The target is a CENP-V/GFA domain-containing protein from leotiomyceta.

Target sequence: MEGRCQCGLIRFTTPTPKPKAIYVCHCTECRHQSSSTHGMTAVFPWFKLEPPYPGAIGVYSRPNPHGRTDGYFCTKCGSRLIHCPVSHTGEPAKLLSVKSGCLDGMTKEMLRSAVHIWTKSAVVDIPDGVEQYEEEPPGGDWSFDEE

Starting minibinder sequence: GFDEALEELLEMEDDIDAEEAVELLKELQEEDPSINFDNFIDEFEELMEEGDTEEIRKVYRRVIFFLFGPV

Backbone model:
């Protein structure tokens, strides 16, 4: 899929034509980050953004229990483009999230398959029939995981 | 090992093979015992026989969310 920031300075092509998953997160953090009613992300295999010059891409890092999440944005127009989890050892995850609004190829059909999470904090109605969770999707555990 | 099994899991297409997913999750859990996939394995095994393709995809997406980390 083709993507760009608002001003077009930063452009990229995703490594696959379809995302692994699309999330609509209604949590307060995602609302503040997106300046919107929710954050929406499309999960892809990790890839490197290539800036046209050094400093065209800025980074905002947020710590978490497993390391940090690096948020890449255009320094000219401010568009947030990518969230990349990074381990405590500095290793980037094998997957990253593209802010879905930056992608030119998003369709209504793809958005109807999106998973809504943290719906207990939602400030808009959740579409009928979509996969949704009040908090995080359940199923997995880590023996040493700290929430 | 773990990295190869993870790459195979992440390379799965739209038509998720629930049996293959179970095999890969068991391998990942064997390689890293700190991870517990038992609930996902049980769900895939239940869906192998007469599972809806969409229900299998839902379980796969939850596995991806779990492995990706916090949103």
């Amino acid at each position: 899929m083709e993507g760009r920031c608002q001003c077009g300075l930063i452009r990229f092509t995703t490594p696959t034509p379809k995302p692994k998953a699309i999330y609509v997160c209604h949590c307060t953090e995602c609302r503040h980050q997106s300046s919107s009613t929710h954050g929406m992300t499309a999960v892809f295999p990790w890839f490197k953004l290539e800036p046209p010059y050094p400093g065209a891409i800025g980074v905002y890092s947020r710590p978490n229990p497993h390391g940090r999440t690096d948020g890449y944005f255009c320094t000219k127009c401010g568009s947030r483009l990518i969230h990349c989890p990074v381990s405590h050892t500095g290793e980037p995850a094998k997957l990253l999230s593209v802010k879905s609004g930056c992608l030119d190829g998003m369709t209504k059909e793809m958005l109807r398959s999106a998973v809504h999470i943290w719906t207990k904090s939602a400030v808009v109605d959740i579409p009928d029939g979509v996969e949704q969770y009040e908090e995080e999707p359940p199923g997995g555990d880590w023996s040493f995981d700290e929430e | 090992g773990f990295d190869e099994a993870l790459e195979e899991l992440l390379e799965m297409e739209d038509d998720i093979d629930a049996e293959e997913a179970v095999e890969l999750l068991k391998e990942l859990q064997e390689e890293d015992p700190s991870i517990n996939f038992d609930n996902f394995i049980d769900e895939f095994e239940e869906l192998m026989e007469e599972g809806d393709t969409e229900e299998i995809r839902k379980v796969y997406r939850r596995v991806i969310f779990f492995l990706f980390g916090p949103v």

All structures and binding outcomes described here are computed predictions, not measurements.

Trial 1 makes D14Y, I64V and F66N in the binder, and predicted affinity falls sharply. In the starting design, our baseline, I64 rests on target L95 and F66 lies along target G140, D141 and W142. Both helix 4 side chains shrink, plausibly giving up buried hydrophobic surface, though the variant cannot be placed reliably on the target.

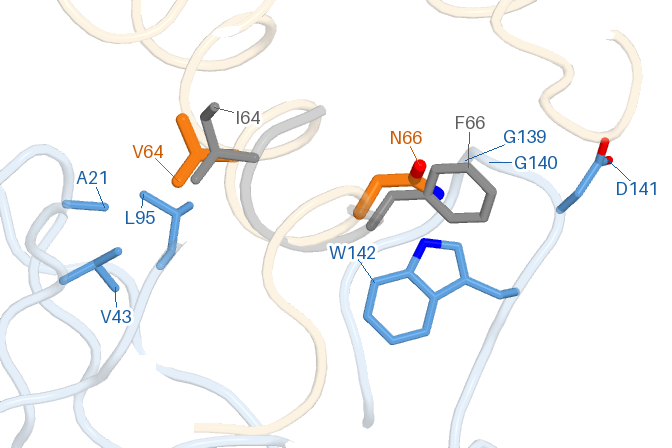
F66N and I64V near target L95, G140, D141 and W142, with old side chains gray, new ones orange and target residues blue. Throughout, dashed lines are the polar contacts of just the one model drawn; only those that persist from model to model count as bonds in the text.

With L10R, S34I and N36Y, trial 2 is predicted to bind far more weakly. Binder L10 sits against target K94 and L95, while the binder's S34 and N36 pair backbone to backbone with target S143 and D141. No dependable pose emerges. Arginine beside a lysine could be repelled, and bulkier loop residues could upset the pairing.

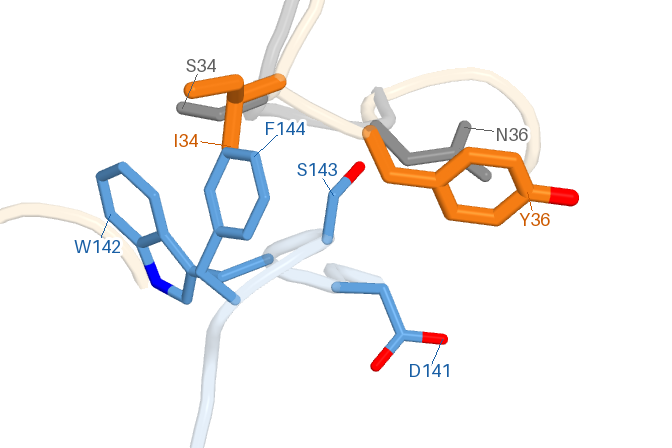
S34I and N36Y, laid onto the baseline pose, beside target D141, W142 and S143.

Trial 3 combines N39H and R61Y, and predicted affinity falls steeply. Binder N39 hydrogen-bonds to the backbone of target G139, and binder R61 forms a salt bridge with target E131. The new contacts are uncertain, but tyrosine cannot supply that positive charge, which may explain part of the loss.

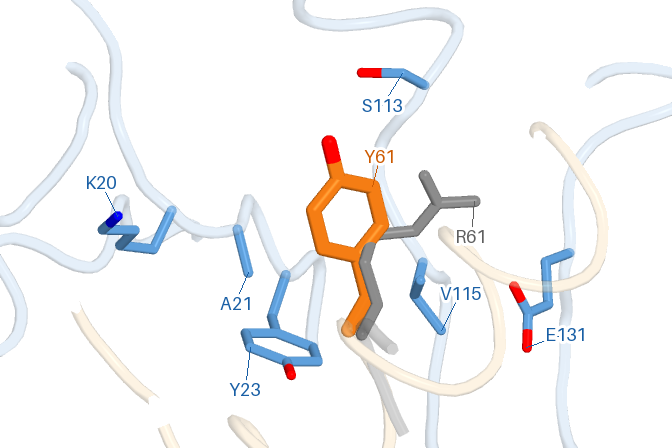
R61Y among target A21, Y23, V115 and E131.

P33N and F65Y, in trial 4, leave predicted affinity about the same, and neither is kept. Binder position 33 only grazes target S143 either way. Y65 keeps the phenylalanine's contacts with target Y23, I117, E136 and P137, suggesting that this site accepts an added hydroxyl on the ring.

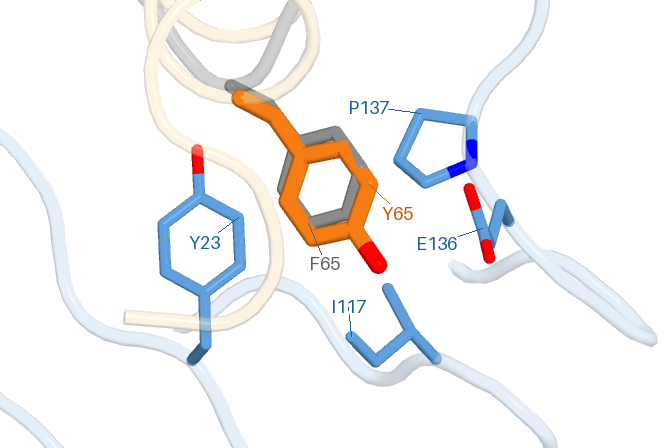
F65Y with target Y23, I117, E136 and P137.

Trial 5 introduces L6I, L10I and E11L, and is predicted to bind about as tightly as the baseline, which stands. The isoleucines preserve helix 1's packing against target K94 and L95, and L11 merely brushes target K20. This patch seems to tolerate a reshaped aliphatic side chain.

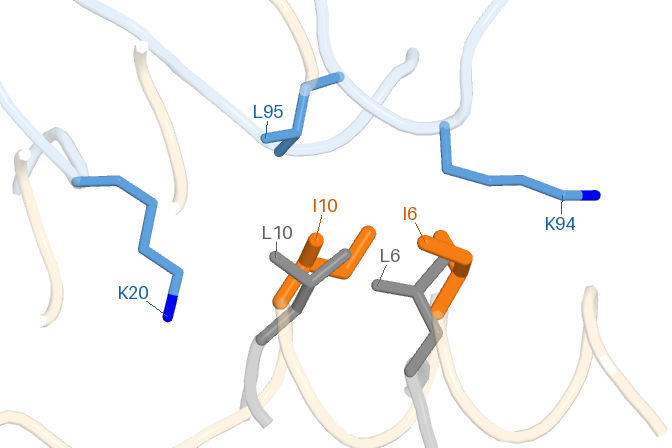
L10I and L6I beside target K20, K94 and L95.

N39M, F40D and R62E follow in trial 6, where predicted affinity falls a long way. The original residues hold target P138, G139 and G140 through packing and hydrogen bonds to the backbone. The variant has no trustworthy pose, but it gives up an aromatic ring, and neither methionine nor glutamate offers a side-chain donor to a backbone carbonyl.

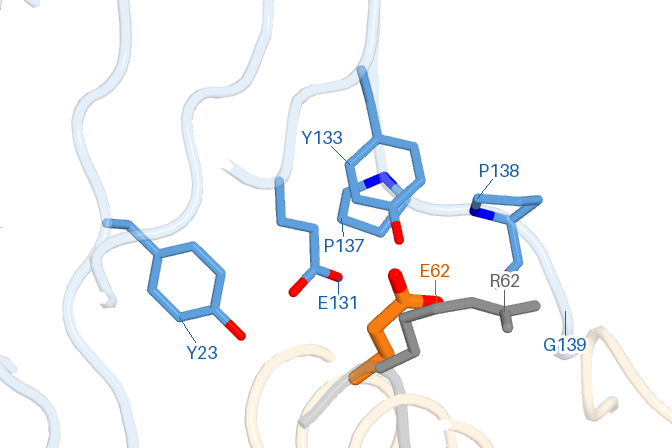
R62E, superimposed on the baseline pose, near target E131, Y133, P137 and P138.

Trial 7, carrying R61N, R62L and F65Q, is predicted to bind much more weakly. It removes the charge facing target E131, the donor to target P138 and the ring against target Y23 and I117. Any of these could matter, and the complex is too uncertain to say more.

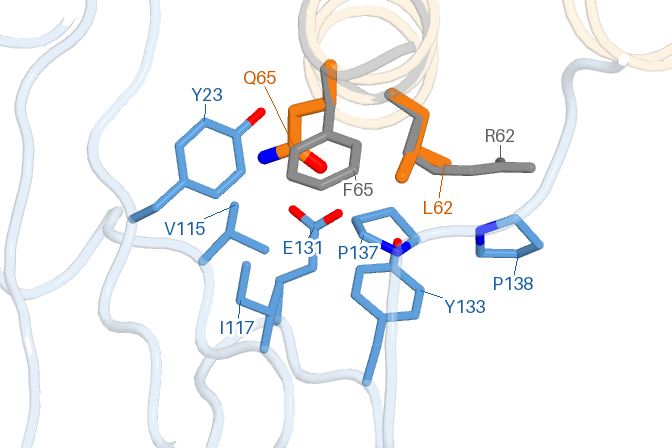
F65Q and R62L, laid onto the baseline pose, with target Y23, I117, P137 and P138.

In trial 8 the mutations are F40Q, R62K and F68M, and predicted affinity falls. Binder F40 normally covers target G139 and G140, and binder F68 leans on target L95. Lysine keeps the charge at 62, so the lost rings or arginine's particular hydrogen-bonding shape may be responsible, although no reliable pose confirms this.

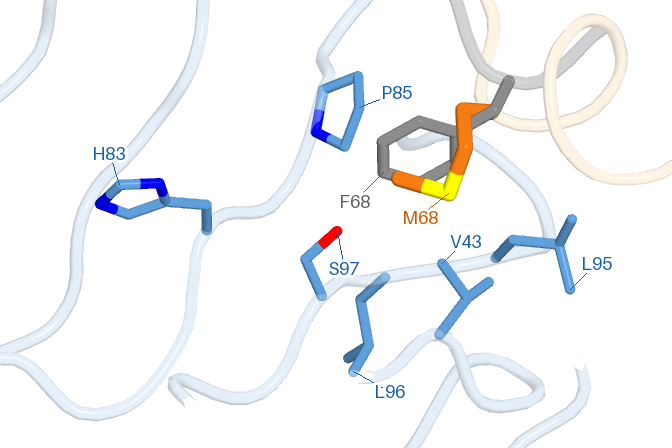
F68M near target V43, H83, P85 and L95.

Trial 9 makes D14E and G69H, and predicted affinity rises sharply. Binder position 14 just grazes target K18 before and after. Where G69 has no steady contact, histidine lightly touches target P65, H66 and E136. Its neighbour, binder P70, gains packing on target Y23 and a backbone hydrogen bond to target T41, and binder R62 now meets target P137. Replacing a flexible glycine may settle the binder's tail, though the two mutations are not separated. Both enter the baseline.

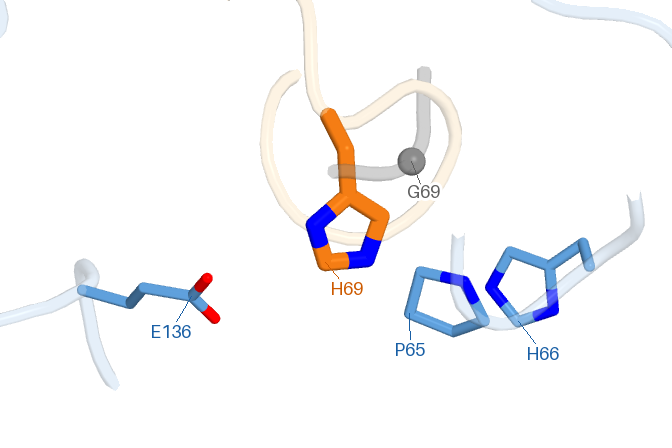
G69H beside target P65, H66 and E136.

With D32P, K58L and F66H in trial 10, predicted affinity falls far below the new baseline. Binder D32 has no steady partner, but K58 lies against target E131 and F66 against target G140 through W142. The variant cannot be placed with confidence; losing a complementary charge and making the ring more polar are both possible causes.

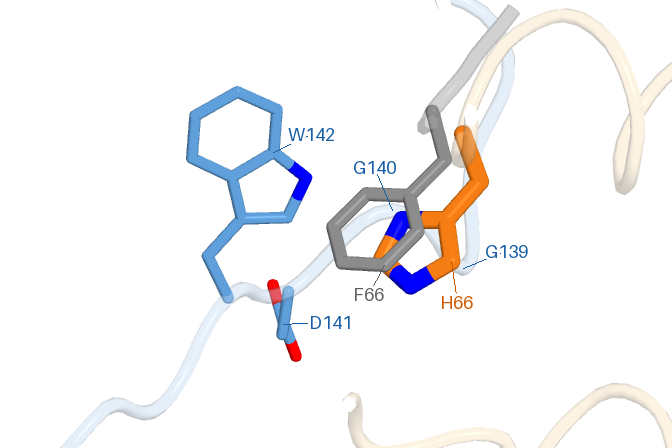
F66H alongside target G139, G140, D141 and W142.

Trial 11 brings D32K, L67F and H69S, and the variant is predicted to bind more weakly. K32 stays off the target, and F67 gains packing on target W142. Serine, however, loses the histidine's light contacts, and binder L6 and L10 let go of target K94. These losses may outweigh the added ring.

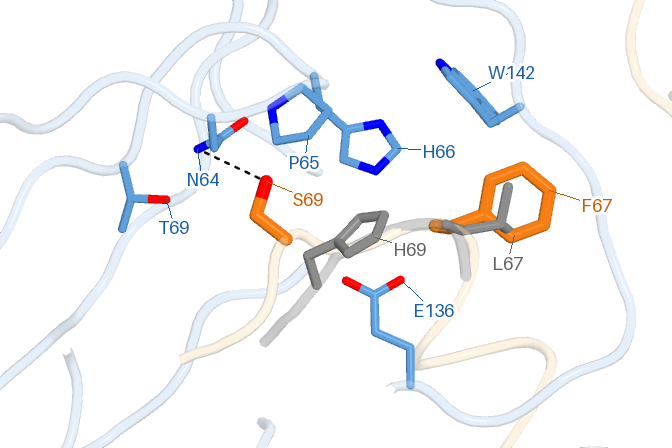
H69S and L67F with target P65, H66, E136 and W142.

For M12Y, R62F and F65Y, in trial 12, predicted affinity falls markedly. Y12 keeps its backbone hydrogen bond to target K20, and Y65, tolerated earlier, retains its contacts and adds target W142. F62 still lies against target Y133 and P137 but cannot hydrogen-bond to the backbone of P138. That makes R62F the likeliest culprit, though it is not tested alone.

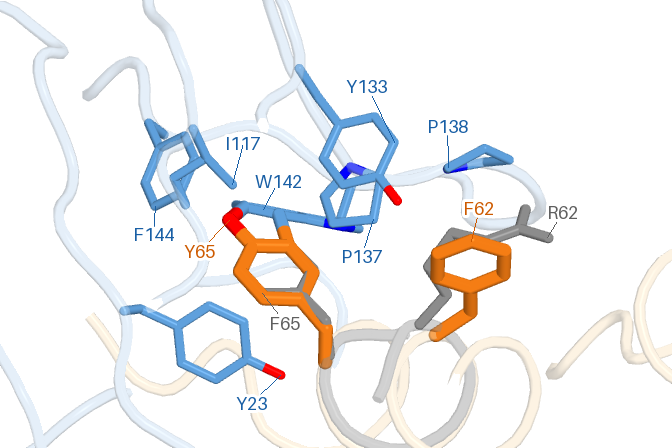
F65Y and R62F among target Y23, Y133, P137, P138 and W142.

Trial 13 tries E20K, P33G and D42E, and is predicted to bind far more weakly, with no dependable pose. Of the original residues only P33 reaches the target, brushing S143, so the contacts do not explain the result. Glycine in place of proline might loosen the binder's loop.

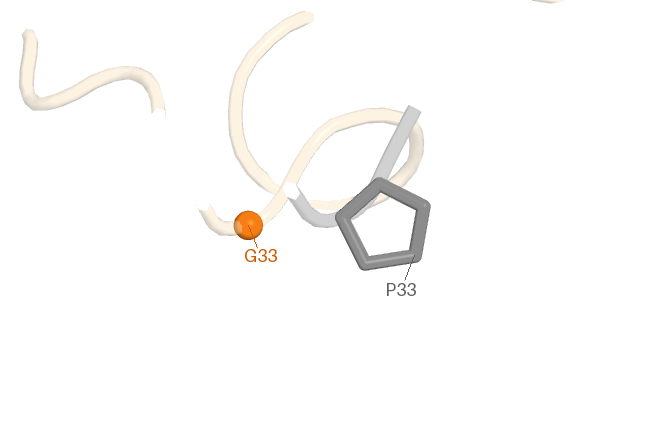
P33G, with no target residue close enough to be drawn.

L10M and F65P make up trial 14, and predicted affinity falls heavily. M10 keeps target L95 but loses K94. The new proline still meets target Y23 and P137 but no longer reaches I117 or E136. It probably underfills the site and, lacking a backbone NH, may also distort helix 4.

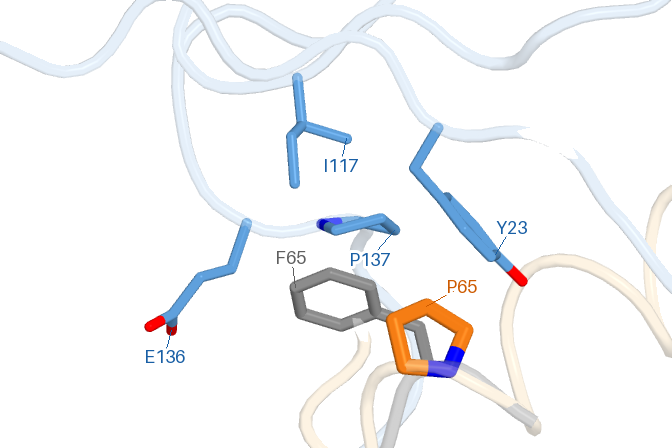
F65P with target Y23, I117, E136 and P137.

Trial 15 pairs K58L with F66I, giving a design predicted to bind much more weakly. L58 still touches target E131, but binder R61 loses its salt bridge there. I66 retains only target G140, giving up D141 and W142, which suggests that hydrophobicity alone cannot stand in for a broad, flat ring.

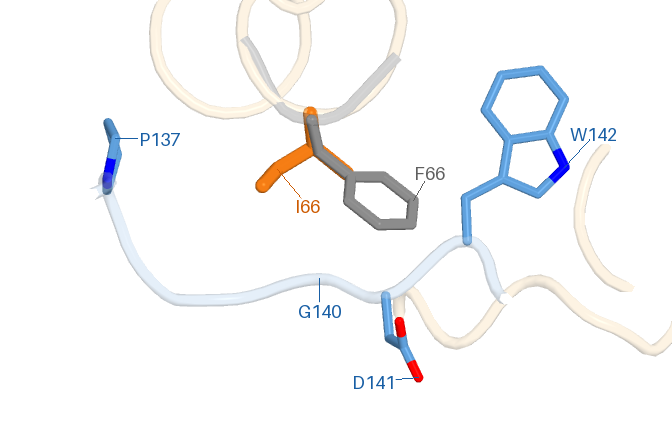
F66I near target P137, G140, D141 and W142.

After S34W and F66Q in trial 16, predicted affinity falls. W34 loses the backbone pairing with target S143 and the packing on F144. Q66 hydrogen-bonds to the backbone of target G140 but leaves target W142, as does binder I35. Binder D38 and N39 form new backbone bonds to target G140, apparently without making up the difference.

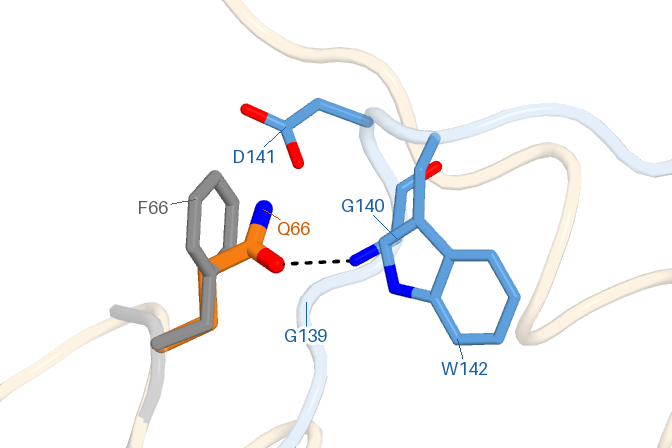
F66Q beside target G139, G140, D141 and W142.

Trial 17 introduces E7D, E13G and Y60W, and is predicted to bind more tightly. Unlike E7, the shorter D7 forms a salt bridge with target K94, and binder D3 also settles against that lysine. W60 gives up tyrosine's hydrogen bond to target K20 but keeps the packing with a larger ring, while position 13 stays off the target. The salt bridge is a plausible source of the gain, and all three mutations are carried forward.

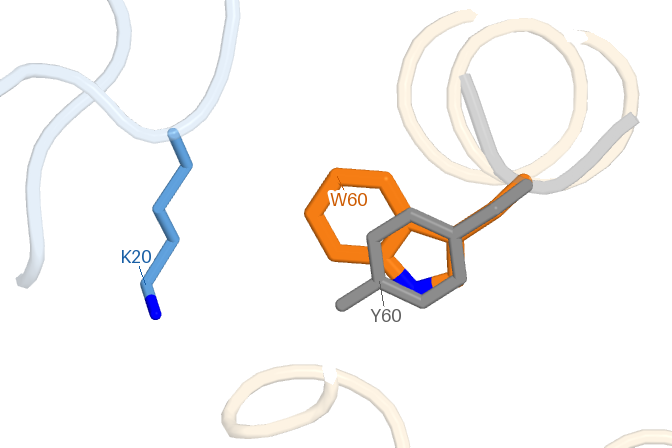
Y60W next to target K20.

With L9F, F44Y and K58R in trial 18, predicted affinity rises, and all three join the baseline. Binder positions 9 and 44 have no steady target contact before or after, and R58 lies against target E131 as the lysine does. Binder R61 loses its contact with target A21, and binder E54 brings a like charge near target E131. The contacts do not explain the gain; better packing within the binder is one possibility.

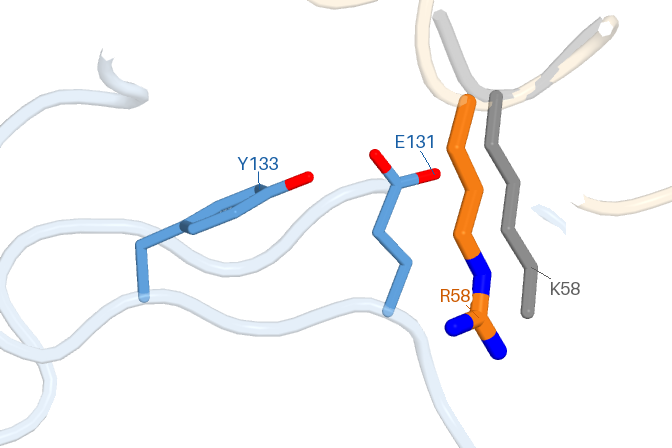
K58R near target E131 and Y133.

The best design overall is that of trial 18, which carries E7D, L9F, E13G, D14E, F44Y, K58R, Y60W and G69H and is predicted to bind far more tightly than the start.

Final sequence: GFDEALDEFLEMGEDIDAEEAVELLKELQEEDPSINFDNFIDEYEELMEEGDTEEIRRVWRRVIFFLFHPV

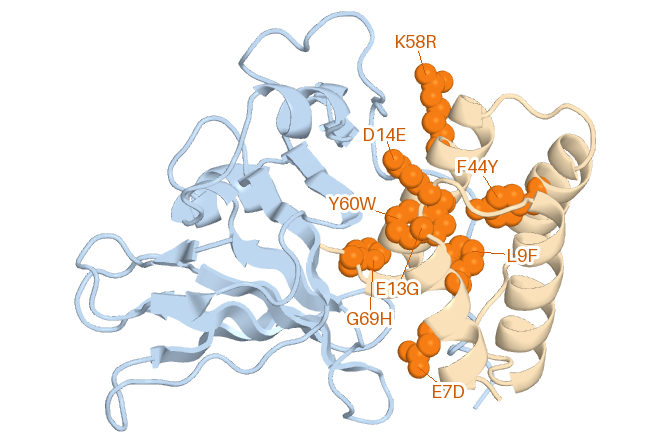
The whole final complex, with the target pale blue, the binder pale orange and side chains that differ from the start as orange spheres.

The predictions favor a binder whose helix 4 carries the interface, although every preference is inferred from mutations made in groups. That helix does best with phenylalanine or tyrosine at 65 against target Y23, I117 and P137, and phenylalanine at 66 along target G140 through W142. Arginine suits 61 for its salt bridge to target E131 and 62 for its hydrogen bond to the backbone of target P138. The best design also has a positive residue at 58, an aromatic at 60 against target K20, and hydrophobic residues at 64 and 68 over target L95.

Around this core, the predictions favor aliphatic side chains at binder 6 and 10 with aspartate at 7, all facing target K94. They also favor keeping binder S34, N36, N39 and F40 along the target's C-terminal loop, and histidine at 69, ahead of a tail that lies against the target's strands. The changes to avoid are those that accompany weaker predicted binding: removing the rings at 40, 65 or 66, replacing either arginine at 61 or 62, putting proline into helix 4, and crowding position 34 with a bulky side chain.